Q: The target is a bacterial plasmid stabilization protein: MEQKRFEVIFSPSAQKDLEKLEVDKALQLATDIKIYLETSPFPFGKTRIKKLTNFDPPLYRLRSGVFRIYYRIHPKEVIVLAITHKKNSEKFLKKFR

The starting antibody Fv, with heavy (HC) and light (LC) chains each numbered sequentially, is: VH: QVQLVQSGAEVKKPGASVKVSCKASGYTVGIFLTHWVRQAPGQGLEYMGWIYFNKDKTNYAQKFQGRVTMTRDTSISTVYMEVRRLRSDDTAVYYCATQTPLGLVWGQGTLVTVSS VL: DIVMTQSPSSLSASVGDRVTITCRASQNIGYNLHWYQHEPGKAPKLLIYAASRLEGGVTSRFSGSGSGTDFTLTISTLQPEDFATYYCLQTNVLTLTFGGGTKVDIK

Predicted structure:
């Protein structure tokens, strides 16, 4: 059964984040982005996806290995805003505001 | 959506070179490398190698080392694949496939015919 | 290089048949296996990605299963538009490698 699919859009900053990665890591990350963000971007009991409080509009985070993908959900699209290493996540979130 | 348009069909003689272009246009999703694949008549898909878009980095399948050169022009979102010292068995349809964060996007193919 | 052994190399089937195609990888590739439909003169068309995920816009008659080394593409009810050649593609390791293809013919 076909589910609702979101168009996944990368901000210029997120595109640069992805382009900095070694090709093998970028391919692995892209696979997870496609698996989750095209069809299942909401947390709904998933441990890999978290809705972050303290953001308006809501900010979501997908976990993929050591990487964190930050995005927002719109009615027909998911906008990826940044990709960070887990060790840089807190620093990123403080600046994102 | 990213769309890939390849240069047109070419007819070449043995010993010549051919340079096929692959231009990306439309919605940009972060093009980070382009693969080249060919299919000779009656054969399966054969991988040739890849070129990284944001770095000067390439990798060629062993069969093509020394005869194939891939280059890029990032200002026009285009990659090139050149095969030198063409032989009749290089007759094939050549495809570019650009890696995006959402998977591979394929060009329409370029027929290269090598004949006397 | 990872060798992808695809079988059968060809098969004949009728509209309405259930068709099963397999690929075996020479080493563990996790779920990094994708299925393509290809007609000569056209670009390959992605059907299934990450072993079992249906690509958007692709009919649910196609399904994929497997992980690690053994993978299967299934067409539940073959339709006239499904007569084509099918390829598996592994993306676990660069250089990418295709299976040898499976030509699905009428009859």
């Amino acid at each position: 059964m076909e589910q609702k699919r979101f168009e996944v859009i990368f901000s210029p900053s997120a595109q640069k984040d992805l382009e900095k990665l070694e090709v093998d890591k970028a391919l692995q990350l892209a696979t997870d982005i496609k698996i989750y963000l095209e069809t299942s971007p909401f947390p709904f009991g998933k441990t890999r996806i978290k809705k972050l409080t303290n953001f308006d509009p809501p900010l979501y985070r997908l976990r993929s290995g050591v990487f964190r993908i930050y995005y927002r959900i719109h009615p027909k699209e998911v906008i990826v805003l940044a990709i960070t290493h887990k060790k840089n996540s807190e620093k990123f979130l403080k600046k994102f505001r | 959506q990213v769309q890939l348009v390849q240069s047109g069909a070419e007819v070449k003689k043995p010993g010549a070179s051919v340079k096929v272009s692959c231009k990306a246009s439309g919605y940009t999703v972060g093009i980070f490398l382009t693969h080249w694949v060919r299919q000779a008549p009656g054969q399966g898909l054969e991988y040739m190698g890849w070129i990284y878009f944001n770095k000067d980095k390439t990798n060629y399948a062993q069969k093509f080392q020394g005869r194939v050169t891939m280059t890029r022009d990032t200002s026009i979102s285009t990659v090139y694949m050149e095969v030198r010292r063409l032989r009749s068995d290089d007759t094939a349809v050549y495809y570019c496939a650009t890696q995006t964060p959402l998977g591979l996007v394929w060009g329409q193919g370029t027929l290269v015919t090598v004949s006397s | 290089d990872i060798v992808m052994t695809q079988s059968p190399s060809s098969l004949s089937a009728s509209v309405g048949d259930r068709v099963t195609i397999t690929c075996r990888a020479s080493q563990n590739i996790g779920y990094n296996l994708h299925w393509y439909q290809h007609e000569p003169g056209k670009a390959p068309k992605l059907l299934i990605y990450a072993a079992s995920r249906l690509e958007g816009g692709v009919t649910s008659r196609f399904s994929g299963s497997g992980s690690g080394t053994d993978f299967t593409l299934t067409i539940s009810t073959l339709q006239p538009e499904d007569f084509a050649t099918y390829y598996c593609l592994q993306t676990n390791v660069l250089t990418l490698t295709f299976g040898g293809g499976t030509k699905v013919d009428i009859k």

A: All structures and outcomes here come from computer prediction, not from an assay.

Q: The first trial swaps HC Leu102 to Phe and LC Arg53 to Ile. Is it worth it?

A: Probably not; binding is predicted to fall sharply. In CDR-H3, the new ring touches target Val8, Phe10 and Lys34, but leucine's backbone hydrogen bond to Lys34 disappears. In CDR-L2, isoleucine still meets target Ile35 but lacks arginine's hydrogen bonds to that residue's backbone and to Thr39. Either loss could matter.

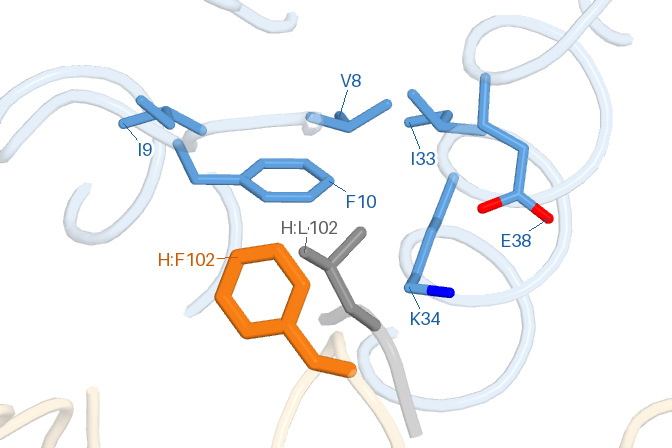
HC Leu102 to Phe near target Val8, Phe10 and Lys34, with the old side chain gray, the new one orange and target residues blue. Dashes in these pictures mark polar contacts in a single prediction; the discussion ignores those that don't recur across predictions.

Q: After HC Phe32 to Val, does the binder hold the target more or less avidly?

A: Less avidly, the prediction suggests. This CDR-H1 phenylalanine spans target Leu18, Ala26 and Leu27, while valine reaches only Ala26. That greasy helical patch seems to need a large side chain.

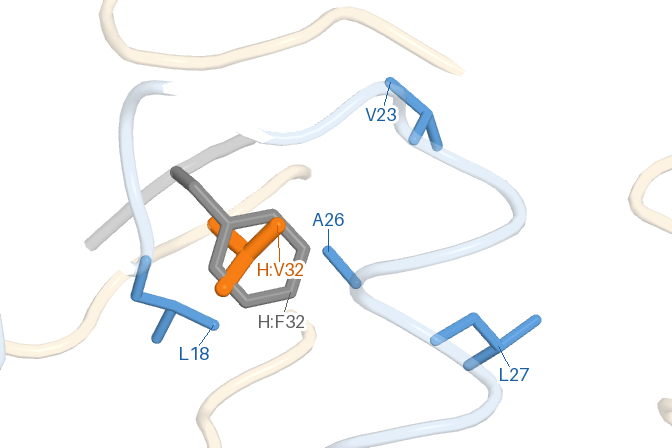
HC Phe32 to Val beside target Leu18, Ala26 and Leu27.

Q: Is binding preserved with HC Phe32 to His, HC Asn54 to Asp, LC Tyr49 to Trp and LC Gly56 to Glu?

A: No, it is predicted to be greatly reduced. The complex is too uncertain to show new contacts. Histidine is more polar than the ring it replaces, and aspartate in CDR-H2 could repel target Glu19. LC Tyr49, a framework residue, originally rests against target Lys34 and Ile35, while LC Gly56 only grazes Arg5.

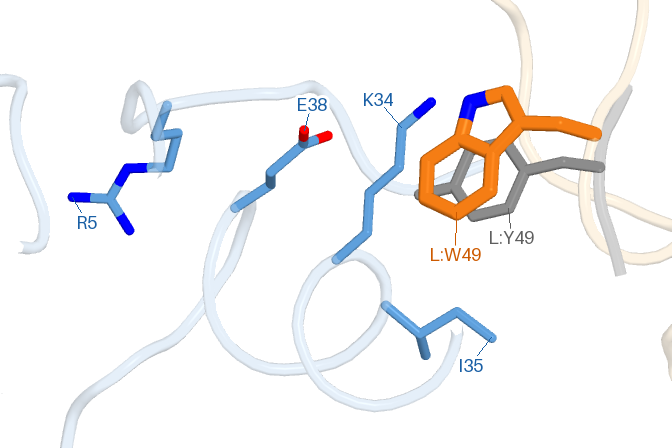
LC Tyr49 to Trp near target Lys34 and Ile35.

Q: What about HC Tyr27 to Met, HC Gln99 to Leu, HC Leu102 to Glu and LC Tyr49 to Asp?

A: A large loss of binding is predicted, again without a reliable structure. Acids replace the side chains lying against target Val8 and Ile35, plausibly a poor match for such nonpolar surfaces. The other swaps alter a contact with target Leu27 and a glancing one near Phe10, so no single cause stands out.

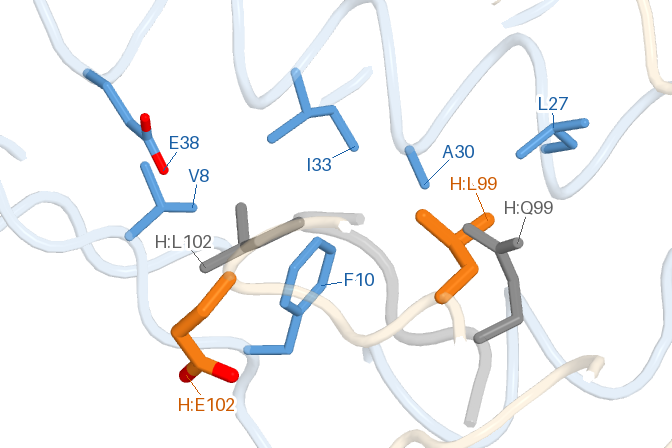
HC Leu102 to Glu and HC Gln99 to Leu near target Val8, Leu27 and Glu38.

Q: Does HC Pro101 to Val make binding tighter or looser?

A: Tighter, by the prediction. At this CDR-H3 position, valine keeps proline's contacts with target Phe10 and Leu18 and adds Ala30 and Ile33. Its branched side chain probably fills the hydrophobic space between strand and helix more fully. LC Arg53 loses its hydrogen bond to target Ile35, but the swap enters the working design.

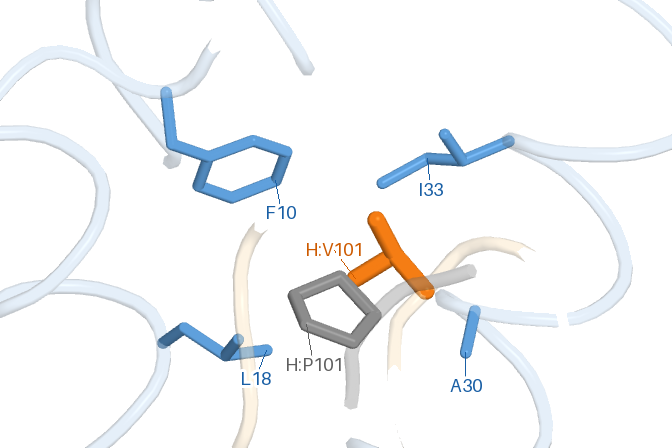
HC Pro101 to Val among target Phe10, Leu18, Ala30 and Ile33.

Q: Does binding hold up with HC Gly30 to Asn and HC Asn54 to Lys?

A: No, it is predicted to weaken. Asparagine in CDR-H1 presses against target Leu18, which glycine only brushes, and lysine trades a hydrogen bond with target Glu19 for a salt bridge. These contacts don't explain the loss, though a polar group beside leucine may be unwelcome.

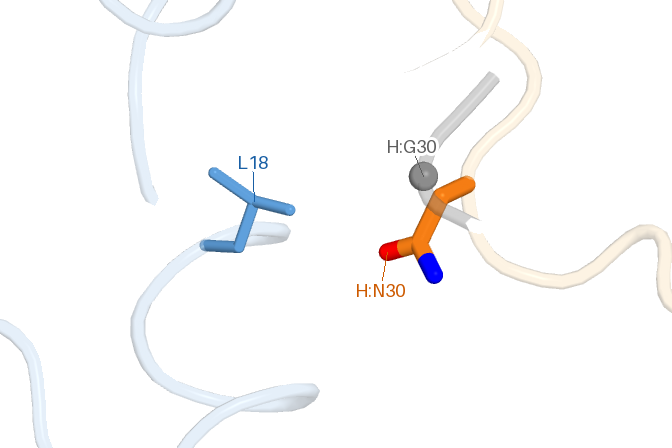
HC Gly30 to Asn beside target Leu18, with the old binder overlaid on the new pose.

Q: Is it worth trying HC Leu102 to Ser, HC Gly103 to Ser, LC Tyr31 to Phe and LC Leu94 to Phe?

A: Probably not; a steep drop in binding is expected. HC Ser102 keeps the backbone bond to target Lys34 but gives up packing with Val8, Lys34 and Glu38. In CDR-L1, LC Phe31 lacks the hydroxyl for bonding to target Asp32 and loses Thr31 and Ile35 too. In CDR-L3, LC Phe94 leaves target Val23 and Leu27. HC position 103 has no lasting contact either way.

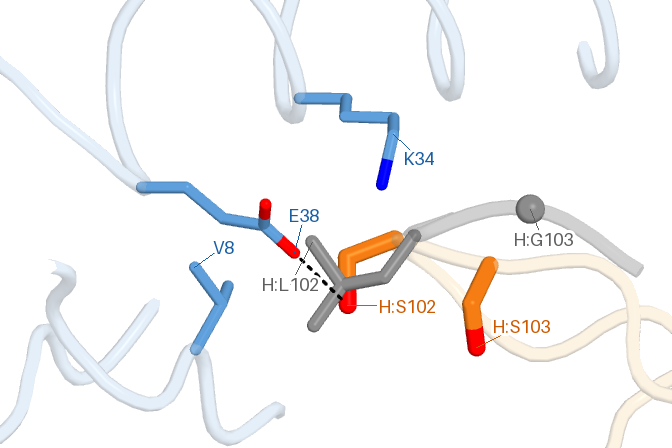
HC Leu102 to Ser and HC Gly103 to Ser near target Val8, Lys34 and Glu38.

Q: After HC Val29 to Gln and LC Arg53 to His, is binding stronger or weaker?

A: Stronger, the model suggests. In CDR-H1, valine only skims the target, whereas glutamine lies against target Phe10 and hydrogen bonds to its backbone. An amide suits an exposed strand edge. Histidine keeps the contact with target Ile35, and HC Gly30 gains a backbone bond to Gln15. Both swaps join the working design, their shares unresolved.

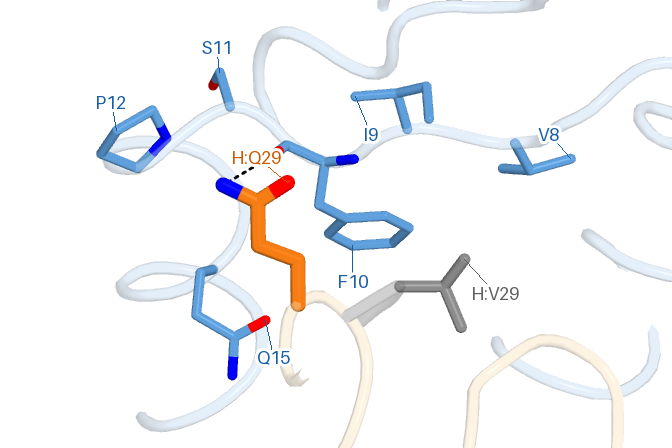
HC Val29 to Gln beside target Phe10 and Gln15.

Q: Is binding preserved with HC Gln29 to Phe, HC Tyr52 to Arg, HC Thr58 to Ser and LC Gly30 to Ser?

A: Yes, it is predicted to be essentially preserved. Phenylalanine loses the bond to target Phe10. Arginine in CDR-H2 keeps tyrosine's contacts with target Val23 and the Leu21 backbone, and adds a bond to the Glu19 backbone. These effects may cancel, as neither serine engages the target. The working design stays as it is.

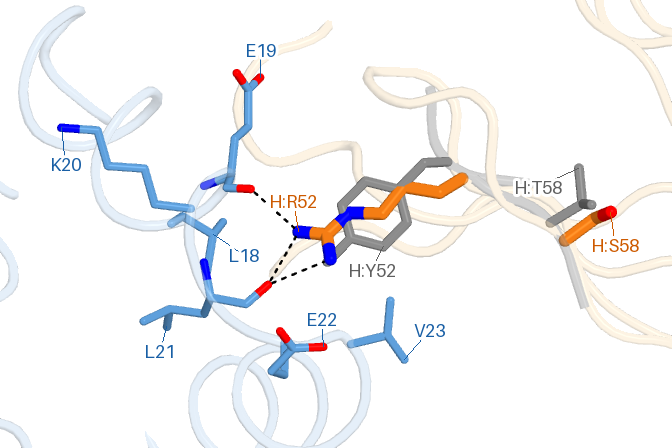
HC Tyr52 to Arg and HC Thr58 to Ser, shown with target Glu19, Leu21 and Val23.

Q: Do HC Leu102 to Val, LC Tyr49 to Glu, LC Glu55 to Leu and LC Thr91 to Ile pay off?

A: Probably not; predicted binding falls heavily, and no dependable arrangement emerges. The first three positions all meet target Lys34 in the working design, so the swaps may undo its surroundings, including the salt bridge from LC Glu55 in CDR-L2. LC Thr91 only grazes target Leu27.

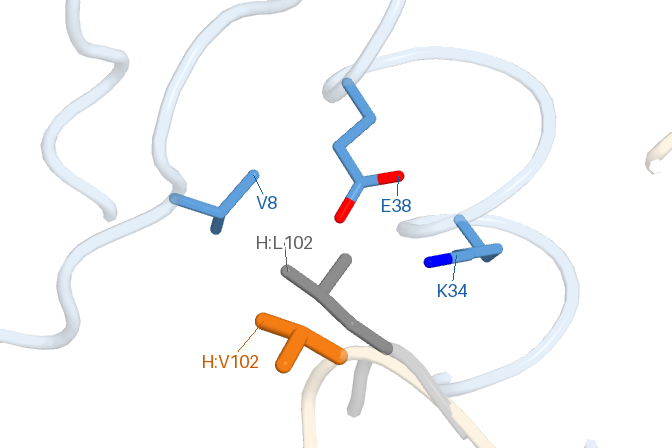
HC Leu102 to Val near target Val8, Lys34 and Glu38.

Q: With HC Gln29 to Leu and HC Val101 to Pro, does the grip tighten or loosen?

A: It is predicted to loosen. Leucine cannot make glutamine's side-chain hydrogen bond and loses target Phe10. Proline touches target Phe10 and Leu18 but misses Ala30 and Ile33, consistent with valine's earlier advantage.

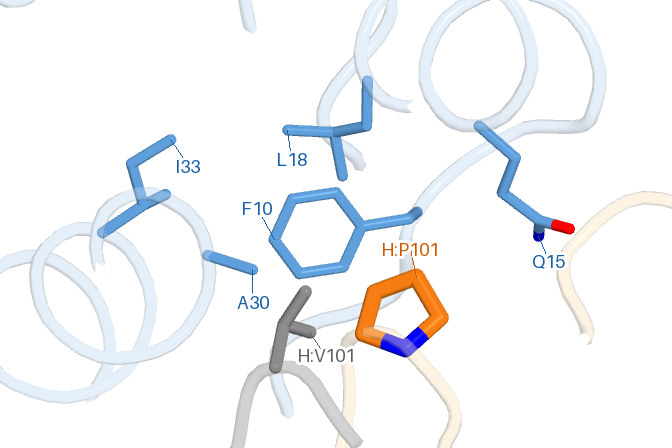
HC Val101 to Pro among target Phe10, Leu18, Ala30 and Ile33.

Q: Does binding survive HC Tyr52 to Arg, HC Asn54 to Arg, LC Leu94 to Ser and LC Thr95 to Leu?

A: It survives and improves, according to the prediction. Both arginines form salt bridges with target Glu19, in place of neutral hydrogen bonds to that region. LC Ser94 gives up target Leu27 but keeps Val23 and bonds to Asp24 through backbone and side chain. LC Leu95 makes no steady contact. Better pairing with these acids may explain the gain, though no swap is isolated. All four enter the working design.

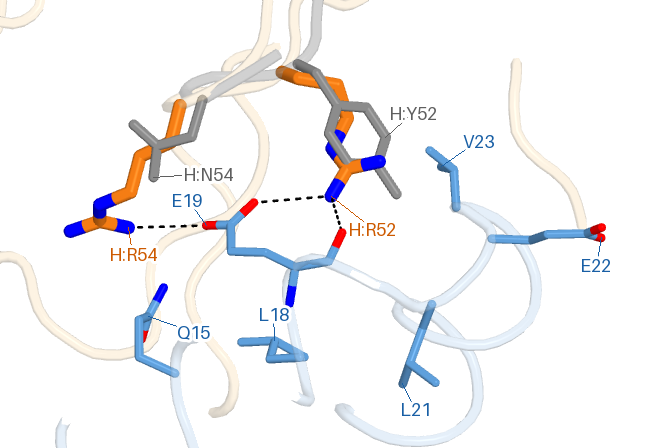
HC Tyr52 to Arg and HC Asn54 to Arg near target Glu19 and Val23.

Q: Is there a case for HC Arg52 to Tyr, HC Gln99 to Arg, LC Tyr31 to Phe and LC Ser94 to Asn?

A: Probably not; much weaker binding is predicted. Tyrosine stays on target Val23 but forfeits the Glu19 salt bridge. LC Phe31 again disengages, losing hydrogen bonds to target Asp32 and Arg48, and asparagine only brushes Asp24. HC Arg99 retains target Leu27 but brings a charge beside it.

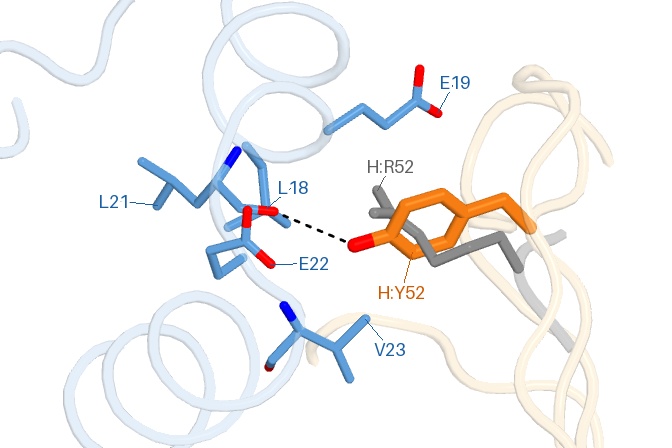
HC Arg52 to Tyr beside target Glu19 and Val23.

Q: After LC Ser94 to Phe and LC Leu96 to Val, does the binder hold on more or less avidly?

A: Less avidly, the model indicates. Phenylalanine keeps the backbone bond to target Asp24 and leans on it, but loses the hydroxyl's bond and the Val23 contact. LC position 96 scarcely reaches target Leu27 either way, so losing serine is the likelier cause.

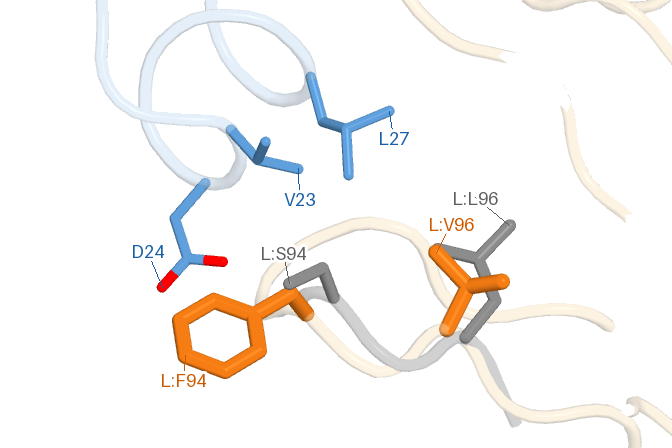
LC Ser94 to Phe and LC Leu96 to Val near target Val23, Asp24 and Leu27.

Q: Is binding maintained with LC Asn92 to Lys and LC Val93 to Asn?

A: Yes, little change is expected. These CDR-L3 positions lose hydrogen bonds to target Gln28 and packing against Asp24. LC Tyr31 and LC Asn32 bond to Gln28 instead, perhaps compensating. Neither swap is kept.

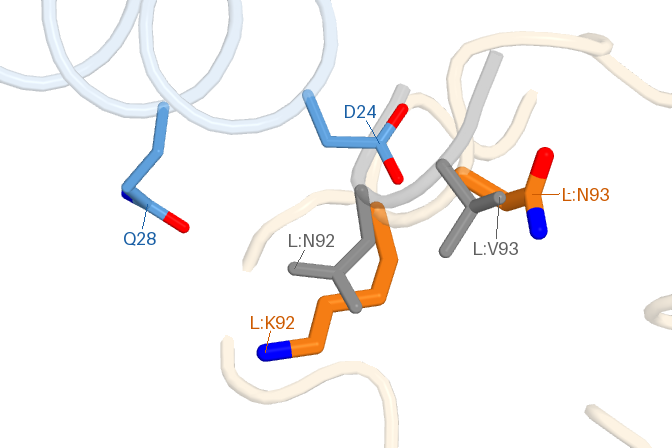
LC Asn92 to Lys and LC Val93 to Asn near target Asp24 and Gln28.

Q: Which design comes out best overall?

A: The working design carrying HC Gln29, HC Arg52, HC Arg54, HC Val101, LC His53, LC Ser94 and LC Leu95. It is predicted to bind far better than the start, with a confidently modelled interface: VH: QVQLVQSGAEVKKPGASVKVSCKASGYTQGIFLTHWVRQAPGQGLEYMGWIRFRKDKTNYAQKFQGRVTMTRDTSISTVYMEVRRLRSDDTAVYYCATQTVLGLVWGQGTLVTVSS VL: DIVMTQSPSSLSASVGDRVTITCRASQNIGYNLHWYQHEPGKAPKLLIYAASHLEGGVTSRFSGSGSGTDFTLTISTLQPEDFATYYCLQTNVSLLTFGGGTKVDIK

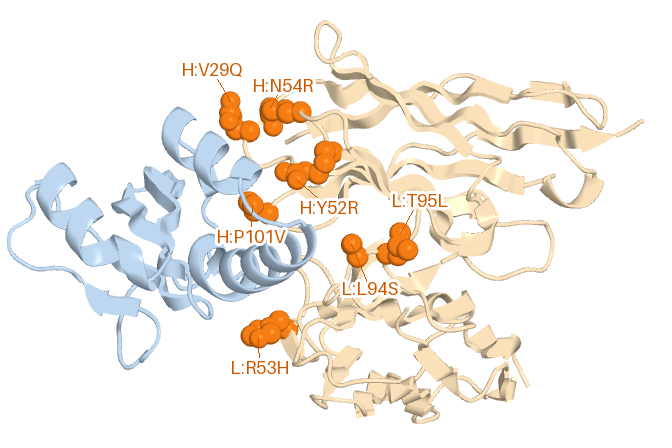
The final complex, with the target pale blue, the binder pale orange and side chains that differ from the start as orange spheres.

Q: What does this target want from a binder?

A: The predictions favor a hydrophobic core: a large ring at HC 32 over target Leu18, Ala26 and Leu27, and valine at HC 101 against Phe10, Ala30 and Ile33. These have the clearest support, from single swaps.

Evidence elsewhere comes from combined swaps. It favors arginines at HC 52 and HC 54 facing target Glu19, serine at LC 94 for Asp24, and tyrosine at LC 31 for Asp32. HC Leu102, LC Tyr49 and LC Glu55 appear worth keeping around target Lys34. HC Gln29 is less certain, since its bond to target Phe10 is not evident in the final model.

The predictions argue against shrinking HC Phe32, removing the hydroxyls at LC 31 and LC 94, or replacing HC Leu102 or LC Tyr49. An added salt bridge does not by itself guarantee better predicted binding.